Designing a nanobody against a Methylosinus blue copper protein

A histidine in a surface loop stood out at this site, offering both a ring to pack against and nitrogens for hydrogen bonding. It belonged to the target, a blue (type 1) copper domain-containing protein from Methylosinus, and the binder was a nanobody of 116 residues. All structures and binding effects here were computed, not measured, and may be mistaken.

Target sequence: MRRRVFFWASLLAMSLSLGPGLAAEVRIENFAFAPVHITVRAGDTVVFVNHDQAPHSIIGAMGKEEIFHSPEHVDEDESFDVTLTRPGEVAFRCGLHSHMSGTITVVP

Starting binder: EVQLVESGGGLVQAGGSLRLFCAASGFTVLIPVIAWLRQAPGKRREWVALIESDDKTFYADSVKDRFTISRDNAKNTVSLQMNSLKPEDTAIYFCARVTQYGIDLWGQGTQVTVSS

Structure prediction before any mutation:
Amino acid sequence: MRRRVFFWASLLAMSLSLGPGLAAEVRIENFAFAPVHITVRAGDTVVFVNHDQAPHSIIGAMGKEEIFHSPEHVDEDESFDVTLTRPGEVAFRCGLHSHMSGTITVVP
Amino acid sequence: EVQLVESGGGLVQAGGSLRLFCAASGFTVLIPVIAWLRQAPGKRREWVALIESDDKTFYADSVKDRFTISRDNAKNTVSLQMNSLKPEDTAIYFCARVTQYGIDLWGQGTQVTVSS
């Protein structure tokens, strides 16, 4: 059974926007993000799901501004959700494993 | 031809030690991320150890402090030293090359059997 780790990074936008956002999934498996590049619309939620036995973290930034930071250990079968409200490019990475990174393009 | 070949498997008594080797051909082990995984009969394949291109290492909790992964650039190999072996460590052990897109190359595996 998957255990979902809830994070409140986007609570303000989620509760106030009120339009239904869509969910997109990024899997973490074999020490890689899949996919490494996604495009979503502002208001969409990205769900990172850890299918590895190793723990991972997910840290996202727009330029130098960190916009989300998961718990340090997102364990096997846990997930980390983030609702993205600002258009732009988000670079994300694992804080534990330096080869693991990707991008989210957020369109209006 | 690009390949990984495991060796060093065998039968060992519980509490013993074994060293596995992963030999690369067609590419150098200097840069890529290399992992060891294992699969016991009737179980899913599980991660054991990983060495990053900068030699930072990571281990599954079940093997931490008993297993050591290392890289030998001169021999173009990655090795797994396994100490204090338990019957639960019995499995086929695979080495794998890990890219930003996941594992793109597997070895054929080497059997490790730990008797009680």

Residues are numbered sequentially along each chain, not by an antibody scheme. The histidine was target H99, met by binder V33 from CDR1 and E52 from CDR2. Binder W47 and L50 lay against target F31, binder F58 against target L96 and H97, and framework R44 formed a salt bridge with target E76. From CDR3, Y101 rested on target V36 and I103 on target N30. Each round made one change to the parent, the best design up to that point.

Round 1 tested G102Y on the target: probable impairment of predicted binding. This CDR3 glycine had only grazed target N30 and A32, and with tyrosine there was no reliable model of the complex. The loop may have needed glycine's flexibility, or lacked room for a ring.

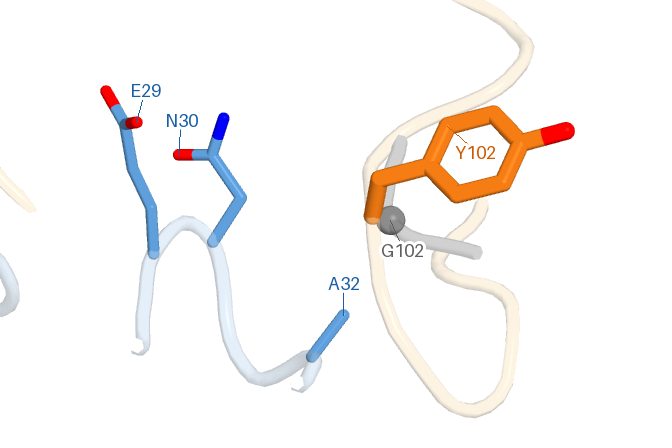
G102Y laid onto the parent's pose near target E29, N30 and A32, with the old residue gray, the new one orange and target residues blue. Dashes in these pictures mark polar contacts in a single prediction; a bond that most other predictions lack is treated as absent in the text.

In round 2, the Q100S variant was predicted to bind less avidly than the parent. The CDR3 glutamine had brushed target A32, F33, V36 and H99, whereas the serine variant could not be placed with confidence. A shorter polar side chain perhaps gave up even that light coverage.

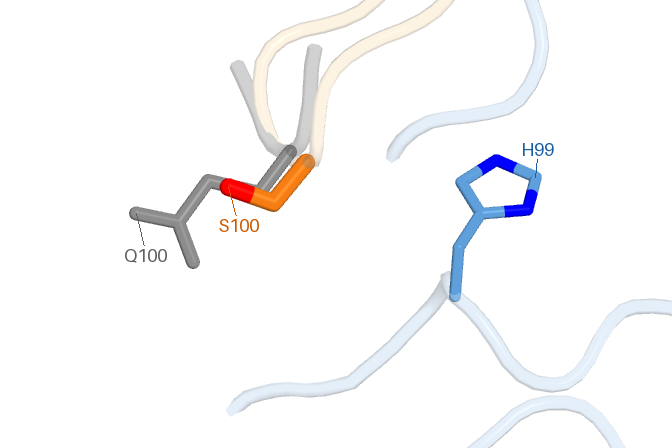
Q100S beside target H99.

Round 3 brought L50W, and the predicted interaction with the target suffered. The CDR2 leucine had lain against target F31, a natural hydrophobic pairing. Tryptophan gave no dependable pose, suggesting that its double ring was too large for the space.

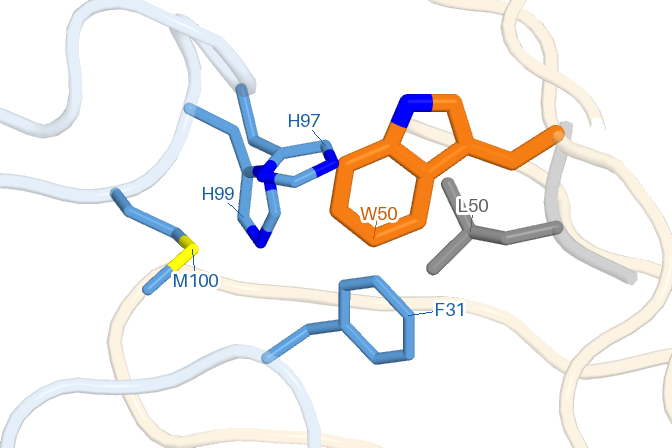
L50W among target F31, H97, H99 and M100.

Carrying E52A in round 4, the binder was predicted to bind worse than the parent. The CDR2 glutamate had both leaned on target H99 and hydrogen bonded to it. Alanine has neither the reach nor the carboxylate to do this, which plausibly explained why the variant's placement became uncertain.

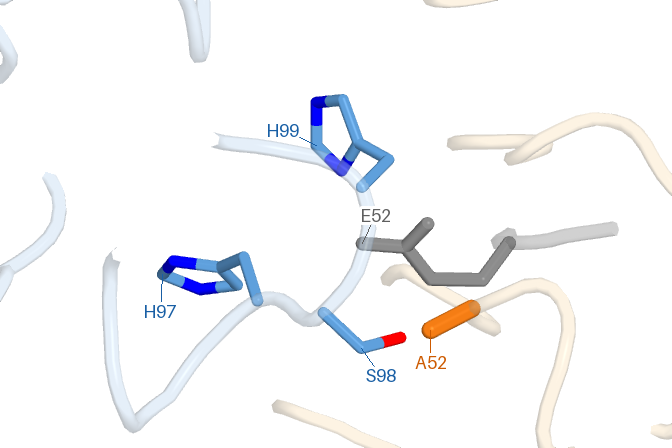
E52A near target H97, S98 and H99.

For the Y101L variant of round 5, the computed strength of binding persisted. Leucine covered target V36 as the CDR3 tyrosine had, while neighbouring binder Q100 gained hydrogen bonds to the side chain and backbone of target S101. A nonpolar surface seemed sufficient against the valine, but with no net gain the change was not kept.

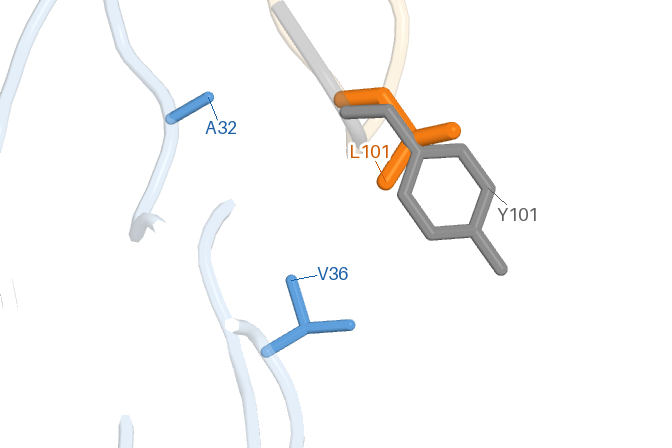
Y101L with target A32 and V36.

In round 6, L50Y was expected to make the nanobody a looser binder than the parent. Leucine's contact with target F31 again gave way to an unresolved pose. Two aromatic replacements had now behaved alike, implying that the position suited a compact, branched side chain better than a flat ring.

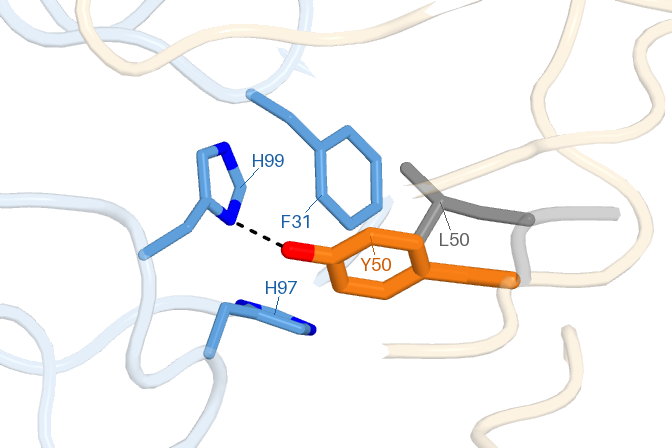
L50Y near target F31, H97 and H99.

Round 7 tested V29F on the target: probable improvement in predicted binding, and a large one. Neither valine nor phenylalanine at this CDR1 position made steady contact with the target, so the contacts did not explain the gain. The ring might have helped to settle the binder's own loops, though that was conjecture. V29F became the parent.

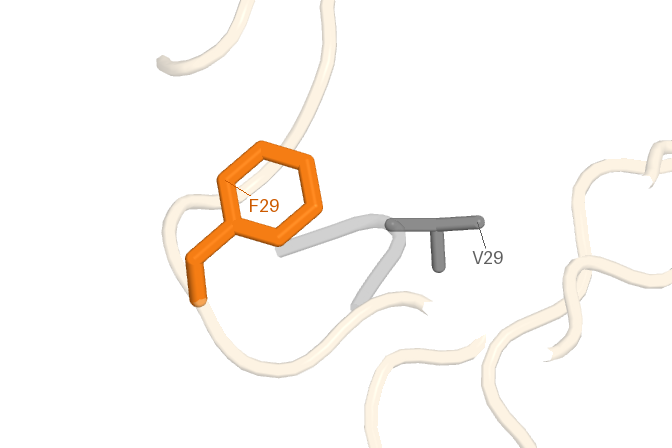
V29F, with no target residue close enough to be drawn.

In round 8, the I103S variant was expected to bind far less avidly than the parent. The CDR3 isoleucine had sat against target N30, but serine scarcely reached it, and the binder shifted on the target. Although asparagine is polar, it apparently served here as a surface for a bulky hydrophobic partner.

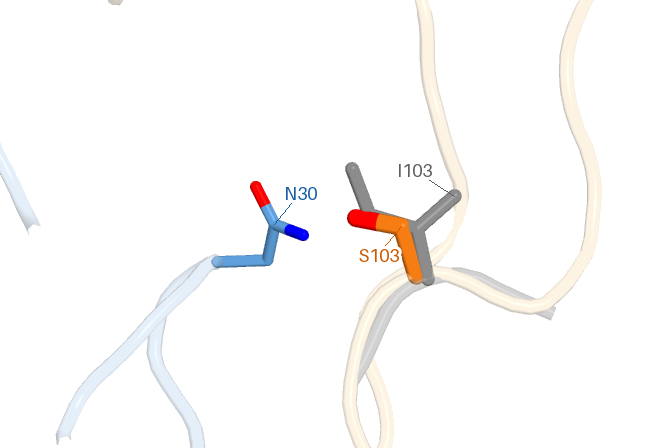
I103S beside target N30.

With V33Q in round 9, the predicted interaction suffered severely. The CDR1 valine had pressed against target H99, and glutamine left no trustworthy pose. A longer, polar side chain probably fitted poorly where a small nonpolar one had met the histidine ring.

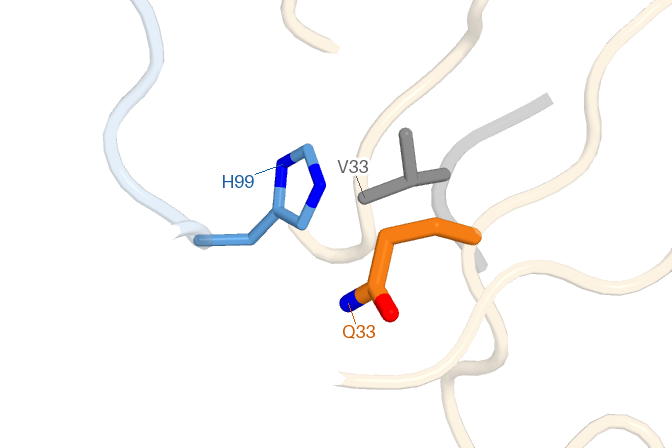
V33Q beside target H99.

Carrying F58Y in round 10, the binder was predicted to bind far worse than the parent. Tyrosine preserved the CDR2 phenylalanine's packing against target L96 and H97 and added a hydrogen bond to the L96 backbone. These contacts did not account for the loss, a reminder that an extra hydrogen bond need not be a net benefit.

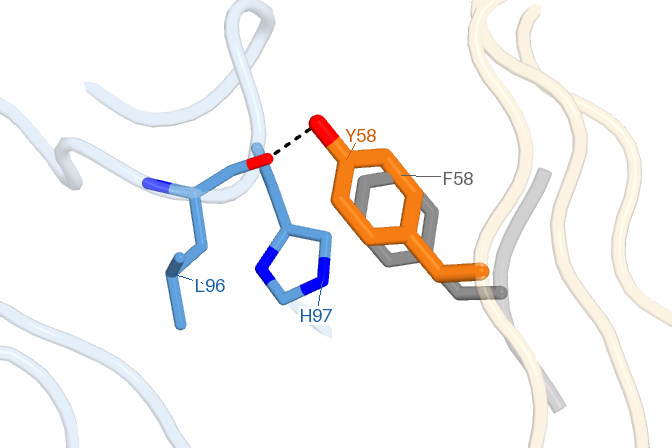
F58Y with target L96 and H97.

For the F58L variant of round 11, the computed strength of binding shrank sharply. Leucine still touched target H97 but no longer reached target L96. It seemed to offer less surface than phenylalanine and no new interaction in exchange.

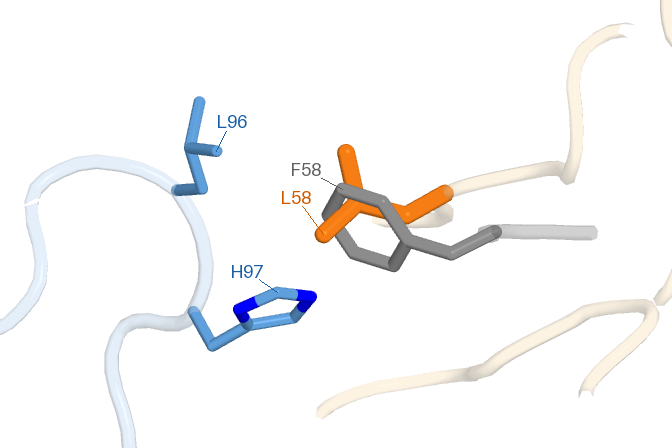
F58L with target L96 and H97.

In round 12, Q100L was predicted to make the nanobody a tighter binder than the parent. Glutamine had skimmed several target residues, whereas leucine settled against target V36 and S101. Taken with the serine result, this suggested that the position rewarded nonpolar bulk able to turn glancing contacts into firm ones. The change was kept, making V29F+Q100L the parent.

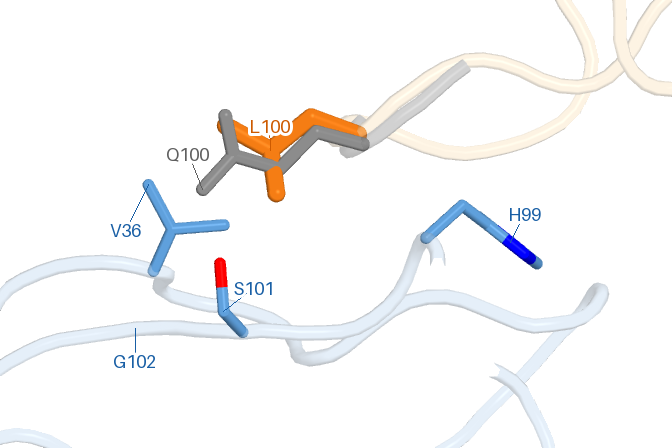
Q100L among target V36, H99, S101 and G102.

Round 13 tested F58Y on the target again, now in the new parent: probable impairment of modelled binding. As before, the ring lay against target L96 and H97, and the hydroxyl bonded to the L96 backbone. The penalty was smaller this time, but the contacts still gave no reason for it.

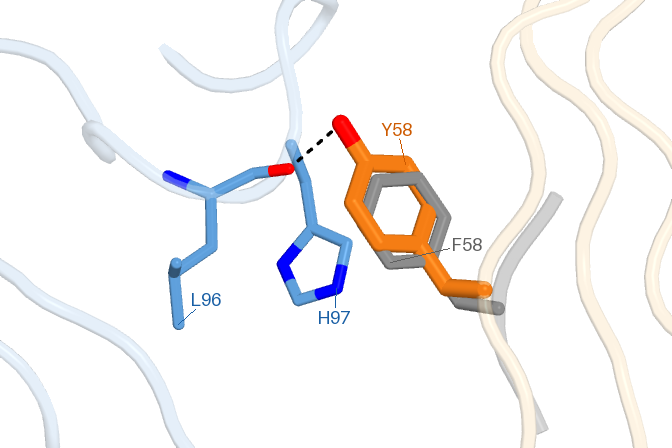
F58Y in the V29F+Q100L background, with target L96 and H97.

In round 14, the I103N variant was predicted to bind far less avidly than the parent. Isoleucine had rested on target N30, and although two asparagines can in principle hydrogen bond, no convincing pose emerged. Asparagine is closer than serine to isoleucine in size, so hydrophobic character and shape probably mattered as well as bulk.

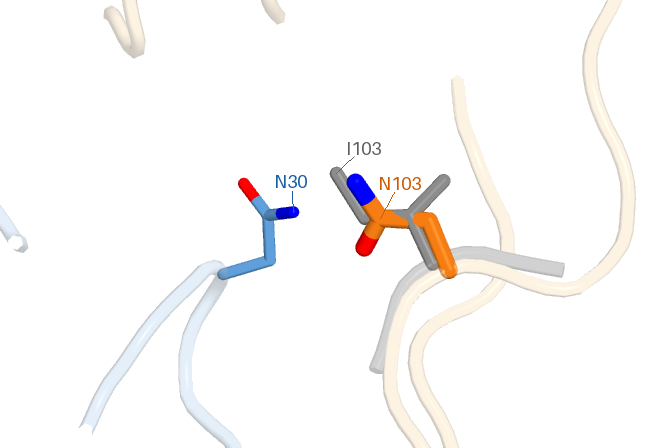
I103N beside target N30.

Round 15 brought F58D, and the predicted interaction with the target benefited. Aspartate gave up the ring's packing against target L96 and H97 for a hydrogen bond to H97, and binder L50 gained contact with that same histidine. Losing L96 was therefore tolerable, provided, it seemed, that something replaced it. A short carboxylate could pair with the histidine in a way that neither leucine nor tyrosine had. The parent became V29F+Q100L+F58D.

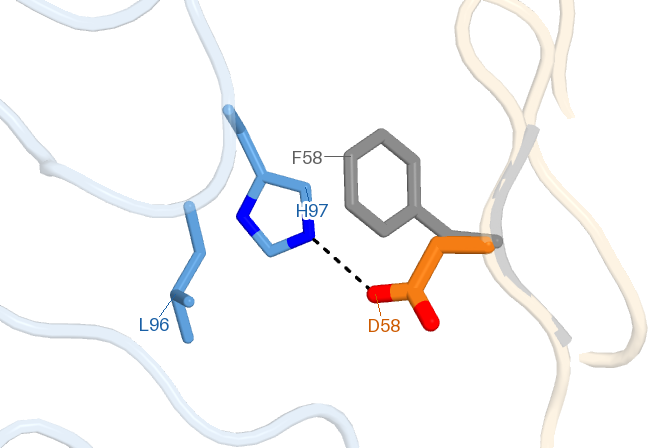
F58D with target L96 and H97.

Carrying T99R in round 16, the binder was predicted to bind far worse than the parent. The CDR3 threonine had lightly touched target F31, A32 and H99, and arginine only grazed F31 and H99. Elsewhere, binder L50 lost target H97 and binder L100 lost target S101. The long, charged side chain apparently disturbed the surrounding fit without adding a firm contact of its own.

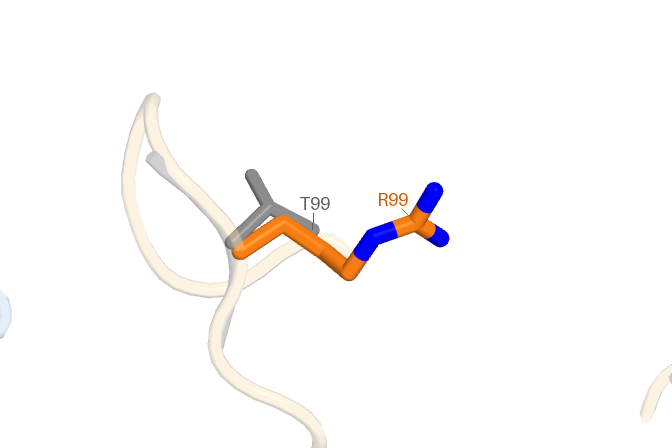
T99R, with no target residue close enough to be drawn.

When I103S returned in round 17, the computed strength of binding shrank. Serine once more fell short of the contact that isoleucine made with target N30. The loss was milder than in round 8, but the preference for isoleucine held in both parents.

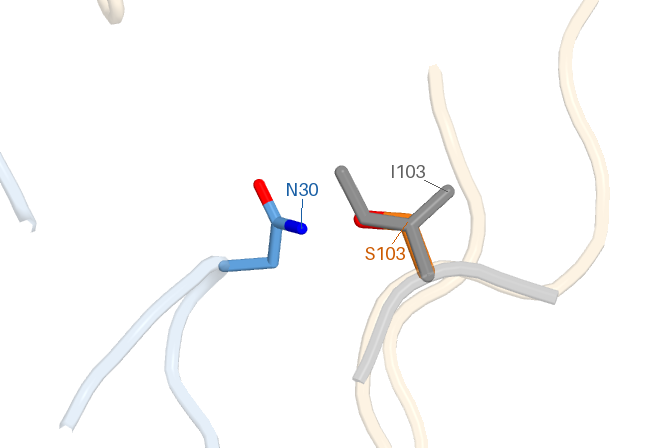
I103S in the V29F+Q100L+F58D background, beside target N30.

In round 18, L50P was expected to make the nanobody a much looser binder than the parent. Leucine by now bridged target F31 and H97, and proline gave no credible pose. Proline is shorter and removes a backbone hydrogen bond donor, so it may have both left a gap and distorted the binder's strand.

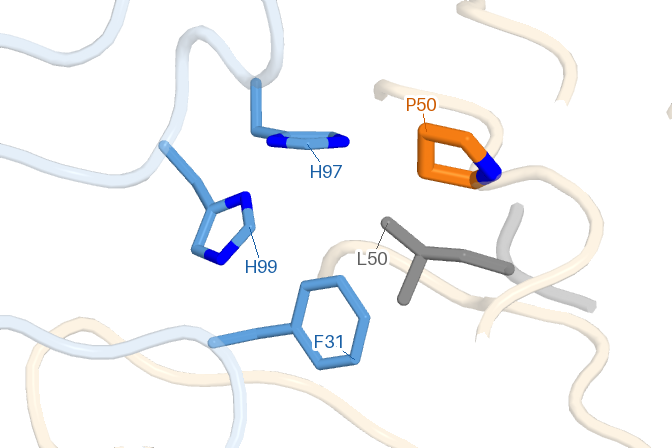
L50P near target F31, H97 and H99.

Round 19 tested D54Y on the target: a probable wash for predicted binding. The CDR2 aspartate had been just within reach of target S98, and tyrosine made no lasting contact, although binder K56 gained a hydrogen bond to the backbone of target L96. The position seemed peripheral, and the parent was retained.

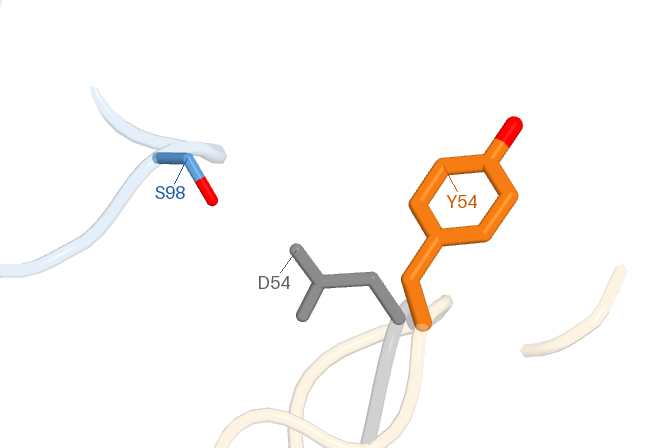
D54Y near target S98.

The best design overall was V29F+Q100L+F58D, which had a confidently modelled interface and was predicted to bind far better than the starting nanobody.

Final binder: EVQLVESGGGLVQAGGSLRLFCAASGFTFLIPVIAWLRQAPGKRREWVALIESDDKTDYADSVKDRFTISRDNAKNTVSLQMNSLKPEDTAIYFCARVTLYGIDLWGQGTQVTVSS

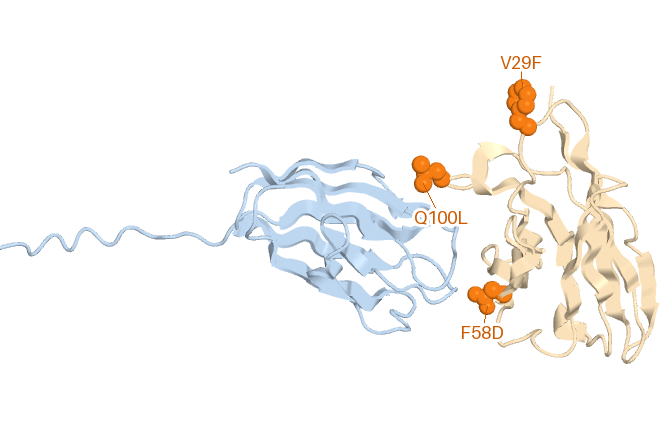
The final complex, with the target pale blue, the binder pale orange and the side chains that differ from the start as orange spheres.

The predictions favored a binder that met the target's two histidines with carboxylates backed by compact hydrophobic side chains. Binder E52 hydrogen bonded to target H99 and the backbone of S98, and binder D58 to target H97. Around them, binder V33 and V98 lay against H99, while L50 spanned H97 and F31. The framework contributed through W47 on target F31 and A54 and the salt bridge from R44 to target E76, though neither binder residue was varied.

In CDR3, the predictions favored leucine at 100 against target V36 and S101, tyrosine or leucine at 101 against V36, and isoleucine at 103 against N30. Phenylalanine at binder position 29 gave the largest predicted gain without a steady target contact. The changes to avoid in the binder were aromatics or proline at 50, glutamine at 33, alanine at 52, tyrosine or leucine at 58, arginine at 99, serine at 100, tyrosine at 102, and small polar residues at 103.